# Designing a minibinder for a DUF721 domain-containing protein

The target was a DUF721 domain-containing protein from Candidatus Cloacimonadota.

Target sequence: MSLKPIDNNLKELISRIGGERYHRFINVFMAWKSVVGELMAERSYPIRLDKNTLFVGVQNSAWMQELMLLKPDIIQKYKEKHNEELSDIVFLITSTRKRR

Starting binder sequence: SAEEERVSDELVKAFEDADADAAASAIRQLVKIMEHPRLFAKSLLQIVEDAGKPSWRGIKRAVKEVMRENGFAVVDFN

The two are predicted to dock like this:
């Protein structure tokens, strides 16, 4: 039995339009829940990856403070568990809508 | 799927031709059938924002429009 990452078709399409540099954002986006856990993933989401800086939208300042305390752990987990090296994470207050 | 592949080809062609109407049509179809439509749309937005091509200005507008139609958050980094 094998699990096929559905993001392979997305990565191929994105590569044809913008190139492979955007695969990192796809990887980072898909791993967010496993890195920060269900509770935080319901209240935040990656917005954009610019070089090694990840921009993350957060529902409110209380959850932003929680995530800021976790920032070093989040960066470490991306490196150790997902082979993605981030130099910083910038949190922004944004309105969040449910994904389909 | 064959439908997803066909519409993907249409989207790539729309980018090559800088055809905003074709791009909007393809994006709308893909967000209905792709498993991760928000991630797809956000990735497209990053591409058009980074490129900064005047010829893609219509496509950038179309990406944002489809995102708003589907309730995907749009953050302006320009």

All structures and outcomes here were computed rather than measured, and real binding may differ.

1. The first candidate was Q46E. In the binder's third helix, Q46 lay against target Y22 and R48 and hydrogen-bonded to the backbone of target L49. Predicted affinity fell, and the starting design remained the baseline. E46 kept only the Y22 contact, probably because glutamate cannot donate a hydrogen bond as glutamine's amide can.

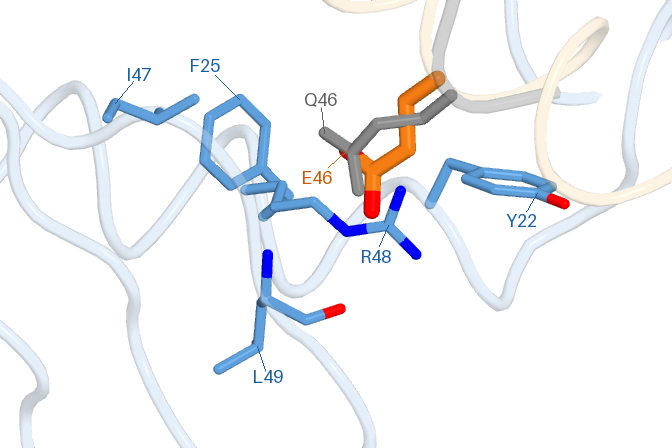
Q46E near target Y22, R48 and L49, with the old side chain gray, the new one orange and target residues blue. These views use one predicted model apiece and draw its polar contacts as dashes; some don't hold up in repeat predictions, and the text doesn't count them.

2. Next came A26K+L39A+S43T. Binder A26, in the second helix, had no lasting target contact. In the third, L39 touched target L10, F25, I26, F29 and M30, and S43 touched I14. The candidate outperformed in silico and became the baseline. K26 stayed off the interface and A39 kept only F29 and M30, while T43 added Y22, F25 and I26. Threonine's extra methyl may have filled hydrophobic space beside the smaller alanine, though no replacement was tested alone.

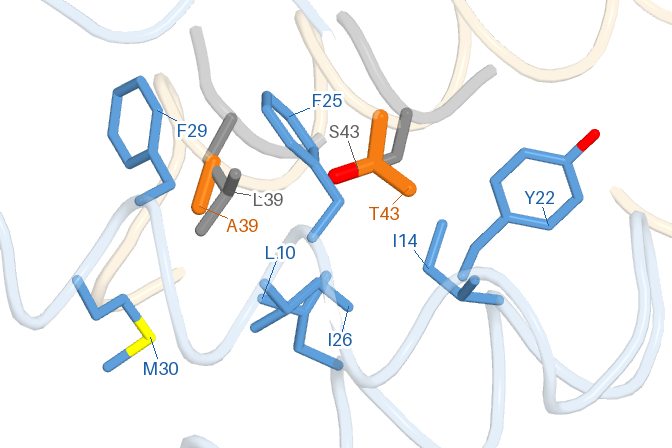
L39A+S43T among target I14, Y22, F25, I26, F29 and M30.

3. E35Y replaced a binder loop residue that rested on target I6. Predicted affinity held steady, so the baseline stayed. Tyrosine touched the same residue, and its ring apparently offered no advantage.

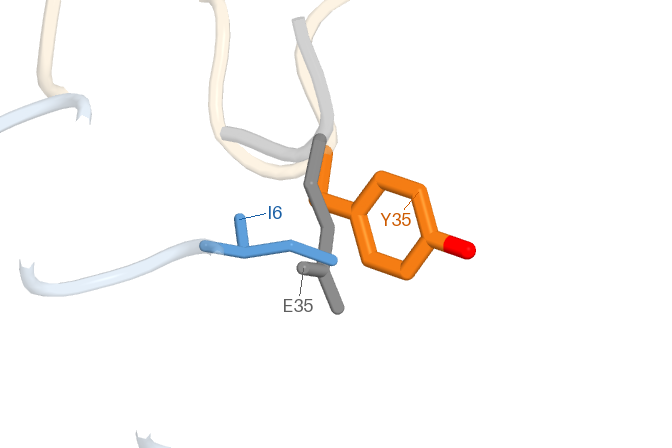
E35Y beside target I6.

4. E5Q removed a charge from a first-helix position without a lasting target contact. Predicted binding was essentially unchanged, and E5 was kept. Glutamine only grazed target R16, probably too lightly to matter.

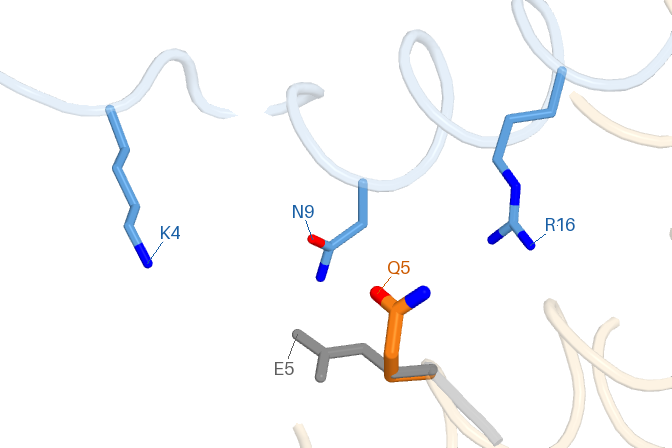
E5Q with target K4, N9 and R16.

5. E35V returned to the loop glutamate beside target I6. The candidate matched the baseline in silico and was set aside. Valine also touched I6, suggesting that this contact tolerated quite different side chains.

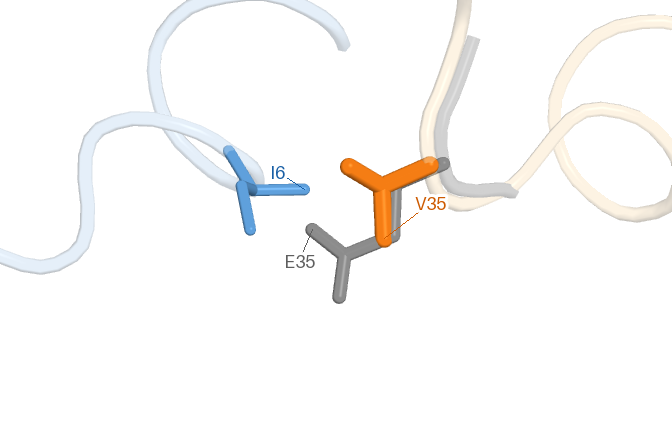
E35V beside target I6.

6. Q46E was tried on the updated baseline, where glutamine still met target Y22, R48 and the L49 backbone. It was predicted to diminish binding and was dropped. E46 formed a salt bridge with target R48, but the backbone hydrogen bond vanished, as did the bridges from binder E49 and D50 to R48. The new charge seemed to compete with its neighbors for one arginine.

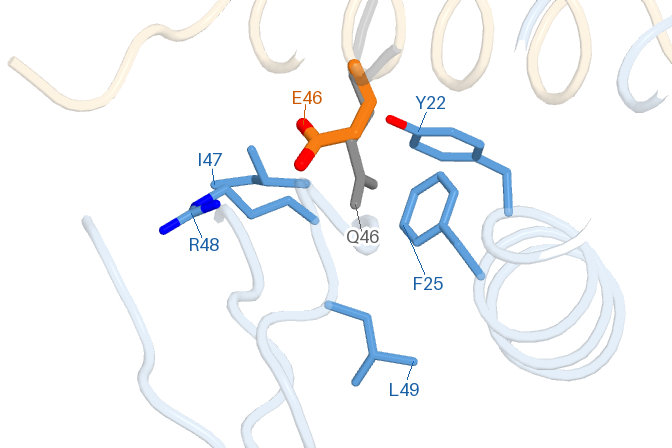
Q46E with target Y22, R48 and L49.

7. F15Y added a hydroxyl to a first-helix ring lying against target I17. This candidate was predicted to bind more weakly and was discarded. Y15 still touched I17, so the contacts did not explain the loss, though a polar group may be unwelcome there.

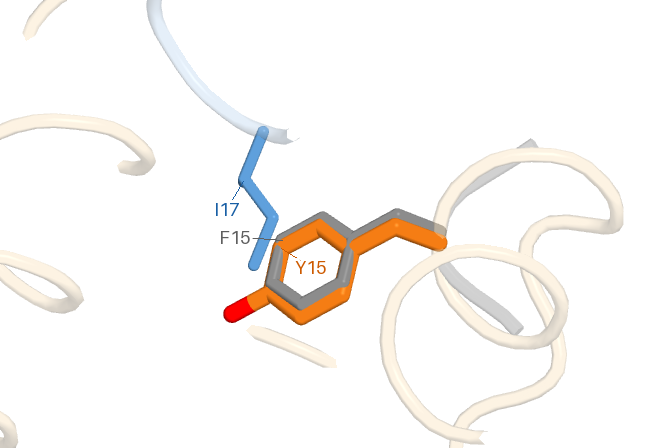
F15Y beside target I17.

8. S8W+I47Y+A73S changed three parts of the binder. First-helix S8 touched target L13, third-helix I47 nestled among target I14, I17, G18 and Y22, and loop residue A73 met target Y45. Predicted affinity fell sharply, and the baseline stood. The complex could not be modelled reliably. Tyrosine may have been too large for the space by target G18, but the other replacements could also have been responsible.

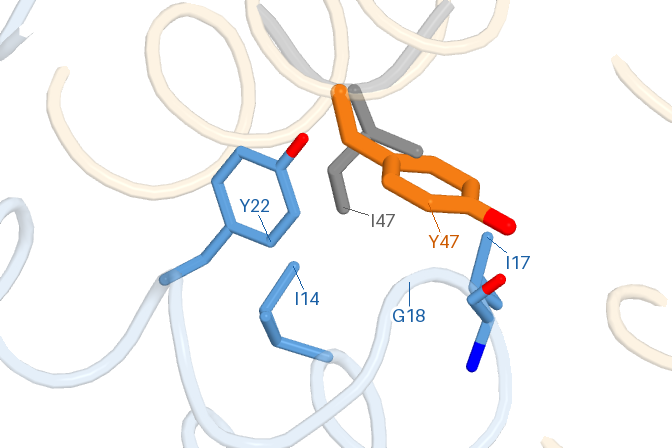
I47Y overlaid on the baseline's pose, near target I14, I17, G18 and Y22.

9. F40Y+K42Y+I47K altered the third helix, where F40 contacted target L10 and L13, K42 touched F29, and I47 sat by I14, I17, G18 and Y22. The candidate underperformed badly in silico and was dropped. No dependable binding arrangement emerged. Burying lysine's charge in a hydrophobic patch was one plausible cause, although it was not isolated.

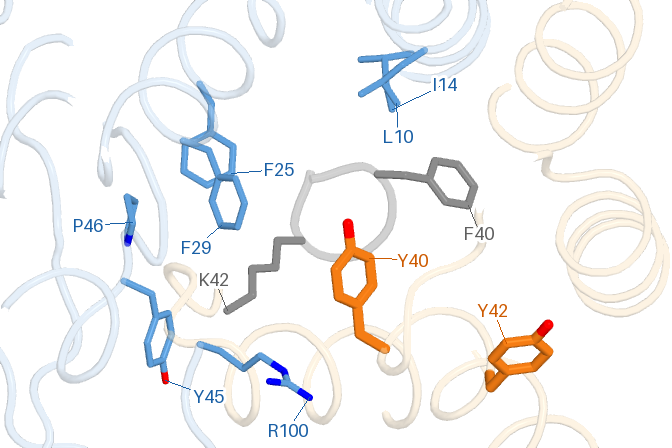
F40Y+K42Y overlaid on the baseline's pose, near target L10, I14, F25, F29 and Y45.

10. In A39W+F40W+W56V, the original residues touched target F29 and M30 (A39), touched L10 and L13 (F40), and brushed I17 (W56, in a loop). The set was predicted to diminish binding greatly and was not kept. The binder's placement became uncertain. Two adjacent tryptophans may have crowded the interface, or losing W56 may have unsettled the fold.

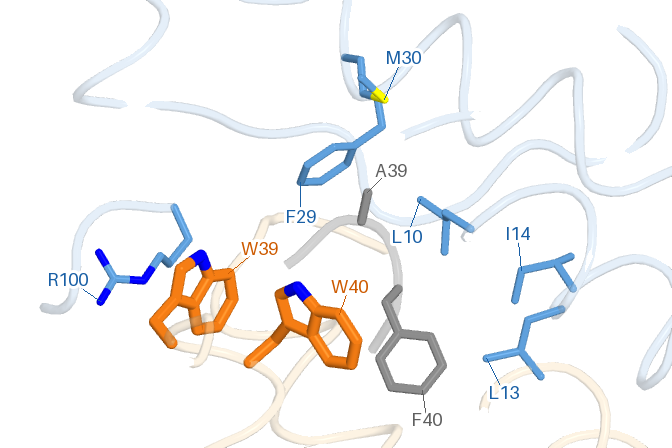
A39W+F40W overlaid on the baseline's pose, near target L10, L13, F29 and M30.

11. L30F enlarged a second-helix residue that just reached target L13. Predicted affinity fell, so leucine stayed. F30 made fuller contact with L13, but binder S8 lost its own, suggesting that the ring displaced an existing interaction.

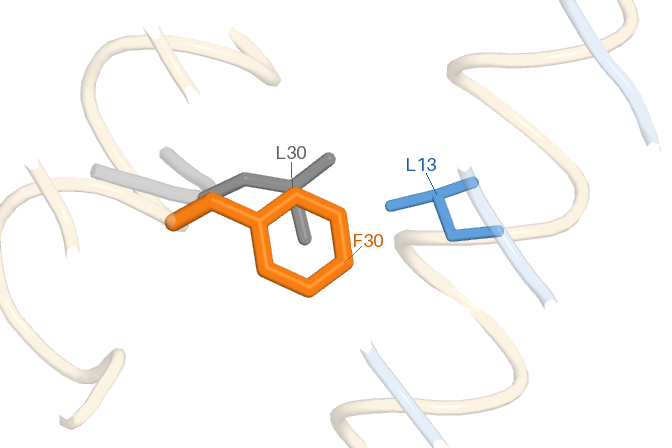
L30F beside target L13.

12. V12A+E35F+A73V replaced first-helix V12, which touched target R16, and loop residues E35 and A73, which touched target I6 and Y45. The candidate underperformed in silico, leaving the baseline in place. All those contacts survived, V73 added target T94, and binder E4 gained a hydrogen bond to target N9. The contacts gave no clear reason for the decline.

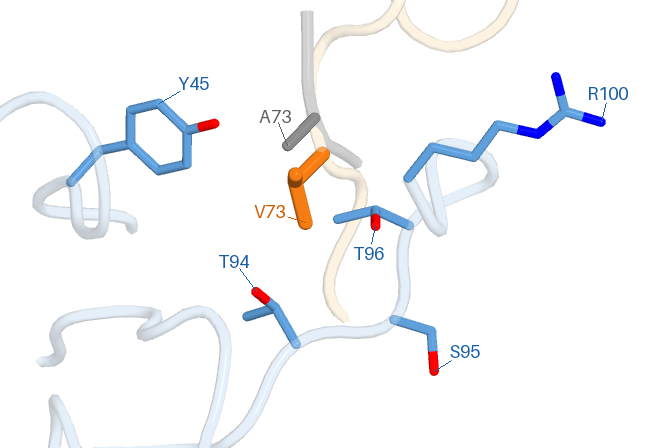
A73V near target Y45 and T94.

13. F77L shrank a residue near the binder's C terminus that lay on target strand residues I47, R48, F55 and L92. Predicted affinity was about the same, and F77 was retained. Leucine reached only R48 and F55, so the ring's wider coverage seemed dispensable.

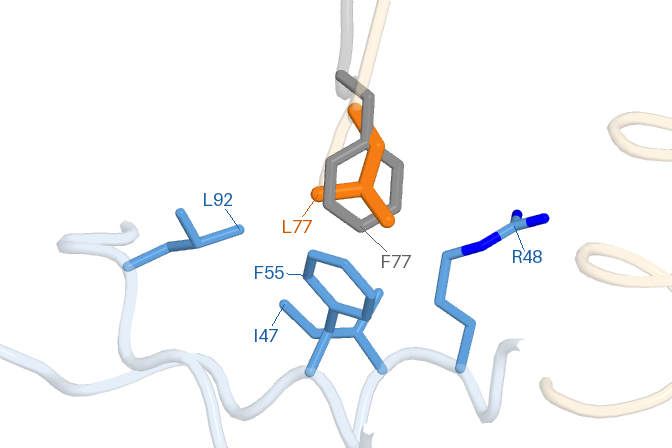
F77L with target I47, R48, F55 and L92.

14. A39I+I47T+D50G again altered the third helix. A39 touched target F29 and M30, I47 met I14, I17, G18 and Y22, and D50 formed salt bridges with R21 and R48 and a hydrogen bond to Y22. The candidate was predicted to bind far more weakly and was rejected. I39 kept its partners, but T47 lost I14 and G18, and G50 lost the polar bonds. Binder Q46 also lost its backbone hydrogen bond. Weakened hydrophobic and polar anchoring probably both contributed.

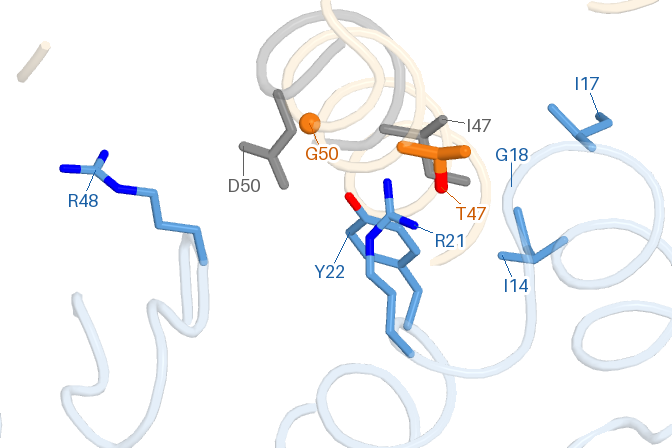
I47T+D50G among target I14, I17, G18, R21, Y22 and R48.

15. E49Q neutralized a third-helix glutamate that formed a salt bridge with target R48. The replacement was predicted to boost binding and entered the baseline. Q49 hydrogen-bonded to R48 instead. With binder D50 already pairing with that arginine, a neutral neighbor may have eased repulsion between the acids.

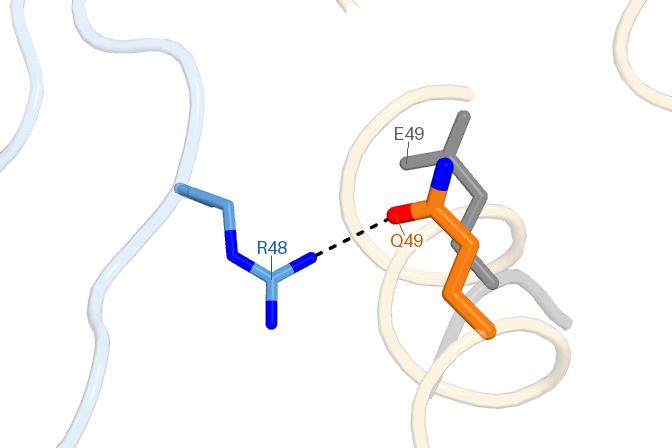
E49Q beside target R48.

16. F15I swapped the ring against target I17 for a branched hydrophobic side chain. It performed on a par with the baseline in silico and was not adopted. I15 kept the contact, while binder L11 lost I17 and binder R38 gained a hydrogen bond to the target R100 backbone. Being nonpolar seemed to matter more here than being aromatic.

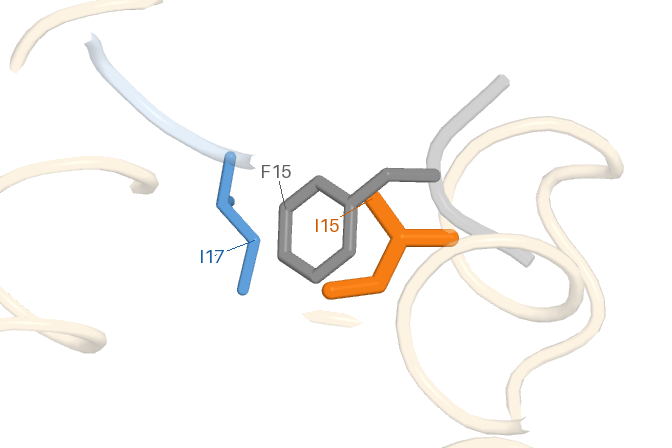
F15I beside target I17.

17. K42E reversed the charge of a third-helix residue touching target F25 and F29. Predicted affinity rose sharply, making this the baseline. E42 lay against target F25, Y45 and I47 and hydrogen-bonded to Y45. The backbone of binder A73 also bonded to Y45, although binder Q49 lost its bond to target R48. Closer engagement of the target's strand, or removal of a positive charge facing a basic protein, could explain the gain.

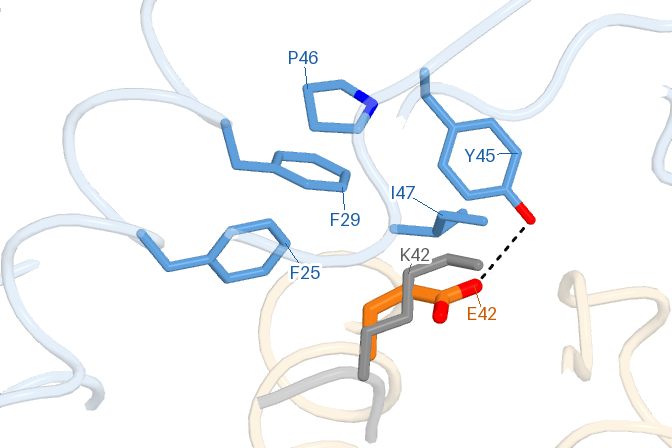
K42E with target F25, F29, Y45 and I47.

18. E42Y replaced that glutamate, with its contacts to target F25, Y45 and I47, by a neutral ring. Predicted binding changed little, and E42 stayed. Y42 preserved those contacts and the Y45 hydrogen bond, though binder A73 lost its hold on Y45. A negative charge therefore seemed unnecessary at this position.

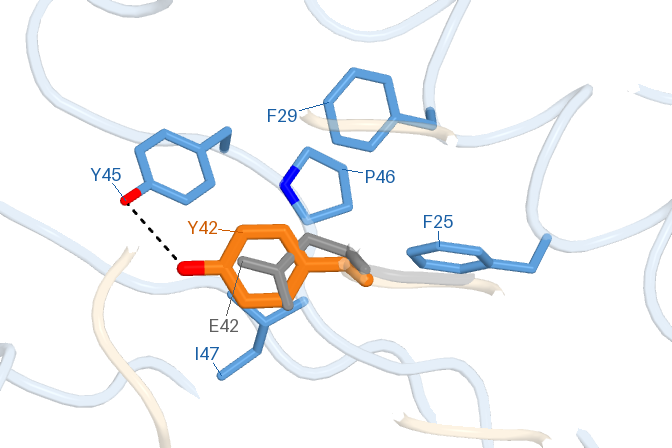
E42Y with target F25, F29, Y45 and I47.

The best design carried A26K+L39A+S43T+E49Q+K42E and was predicted to bind far more tightly than the starting design, in a confidently modelled complex.

Final binder sequence: SAEEERVSDELVKAFEDADADAAASKIRQLVKIMEHPRAFAETLLQIVQDAGKPSWRGIKRAVKEVMRENGFAVVDFN

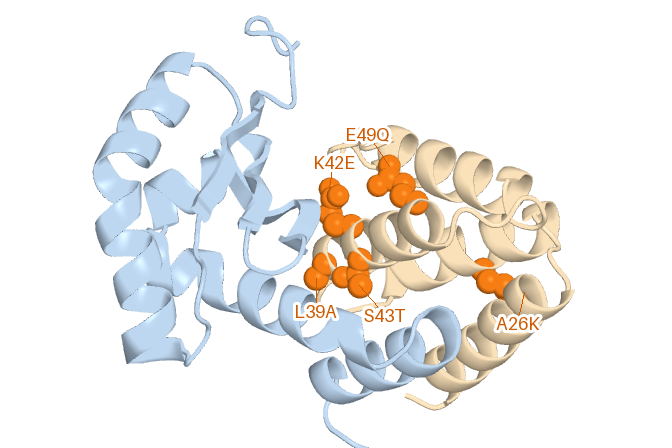
The final complex, with the target pale blue, the binder pale orange and the changed side chains as orange spheres.

The predictions favored a binder whose third helix fitted snugly against the target's hydrophobic helical surface. Binder F40 covered target L10 and L13, and binder I47 filled the space by I14, I17, G18 and Y22. A small residue at 39 with threonine at 43 suited the patch around target F25 and F29, although these arrived together with A26K. In the first helix, position 15 preferred a nonpolar side chain against target I17.

The favored polar contacts were glutamate or tyrosine at binder position 42, bonding to target Y45, and glutamine at 46, bonding to the target L49 backbone. Binder D50 engaged target R21, Y22 and R48, with neutral glutamine preferred at 49. Positions 5, 35 and 77 tolerated the single replacements tried.

The predictions argued against lysine at 42, extra acids around target R48, tyrosine at 15 and phenylalanine at 30. They also disfavored every candidate that altered binder F40 or I47, though those changes were only tested in combination with others.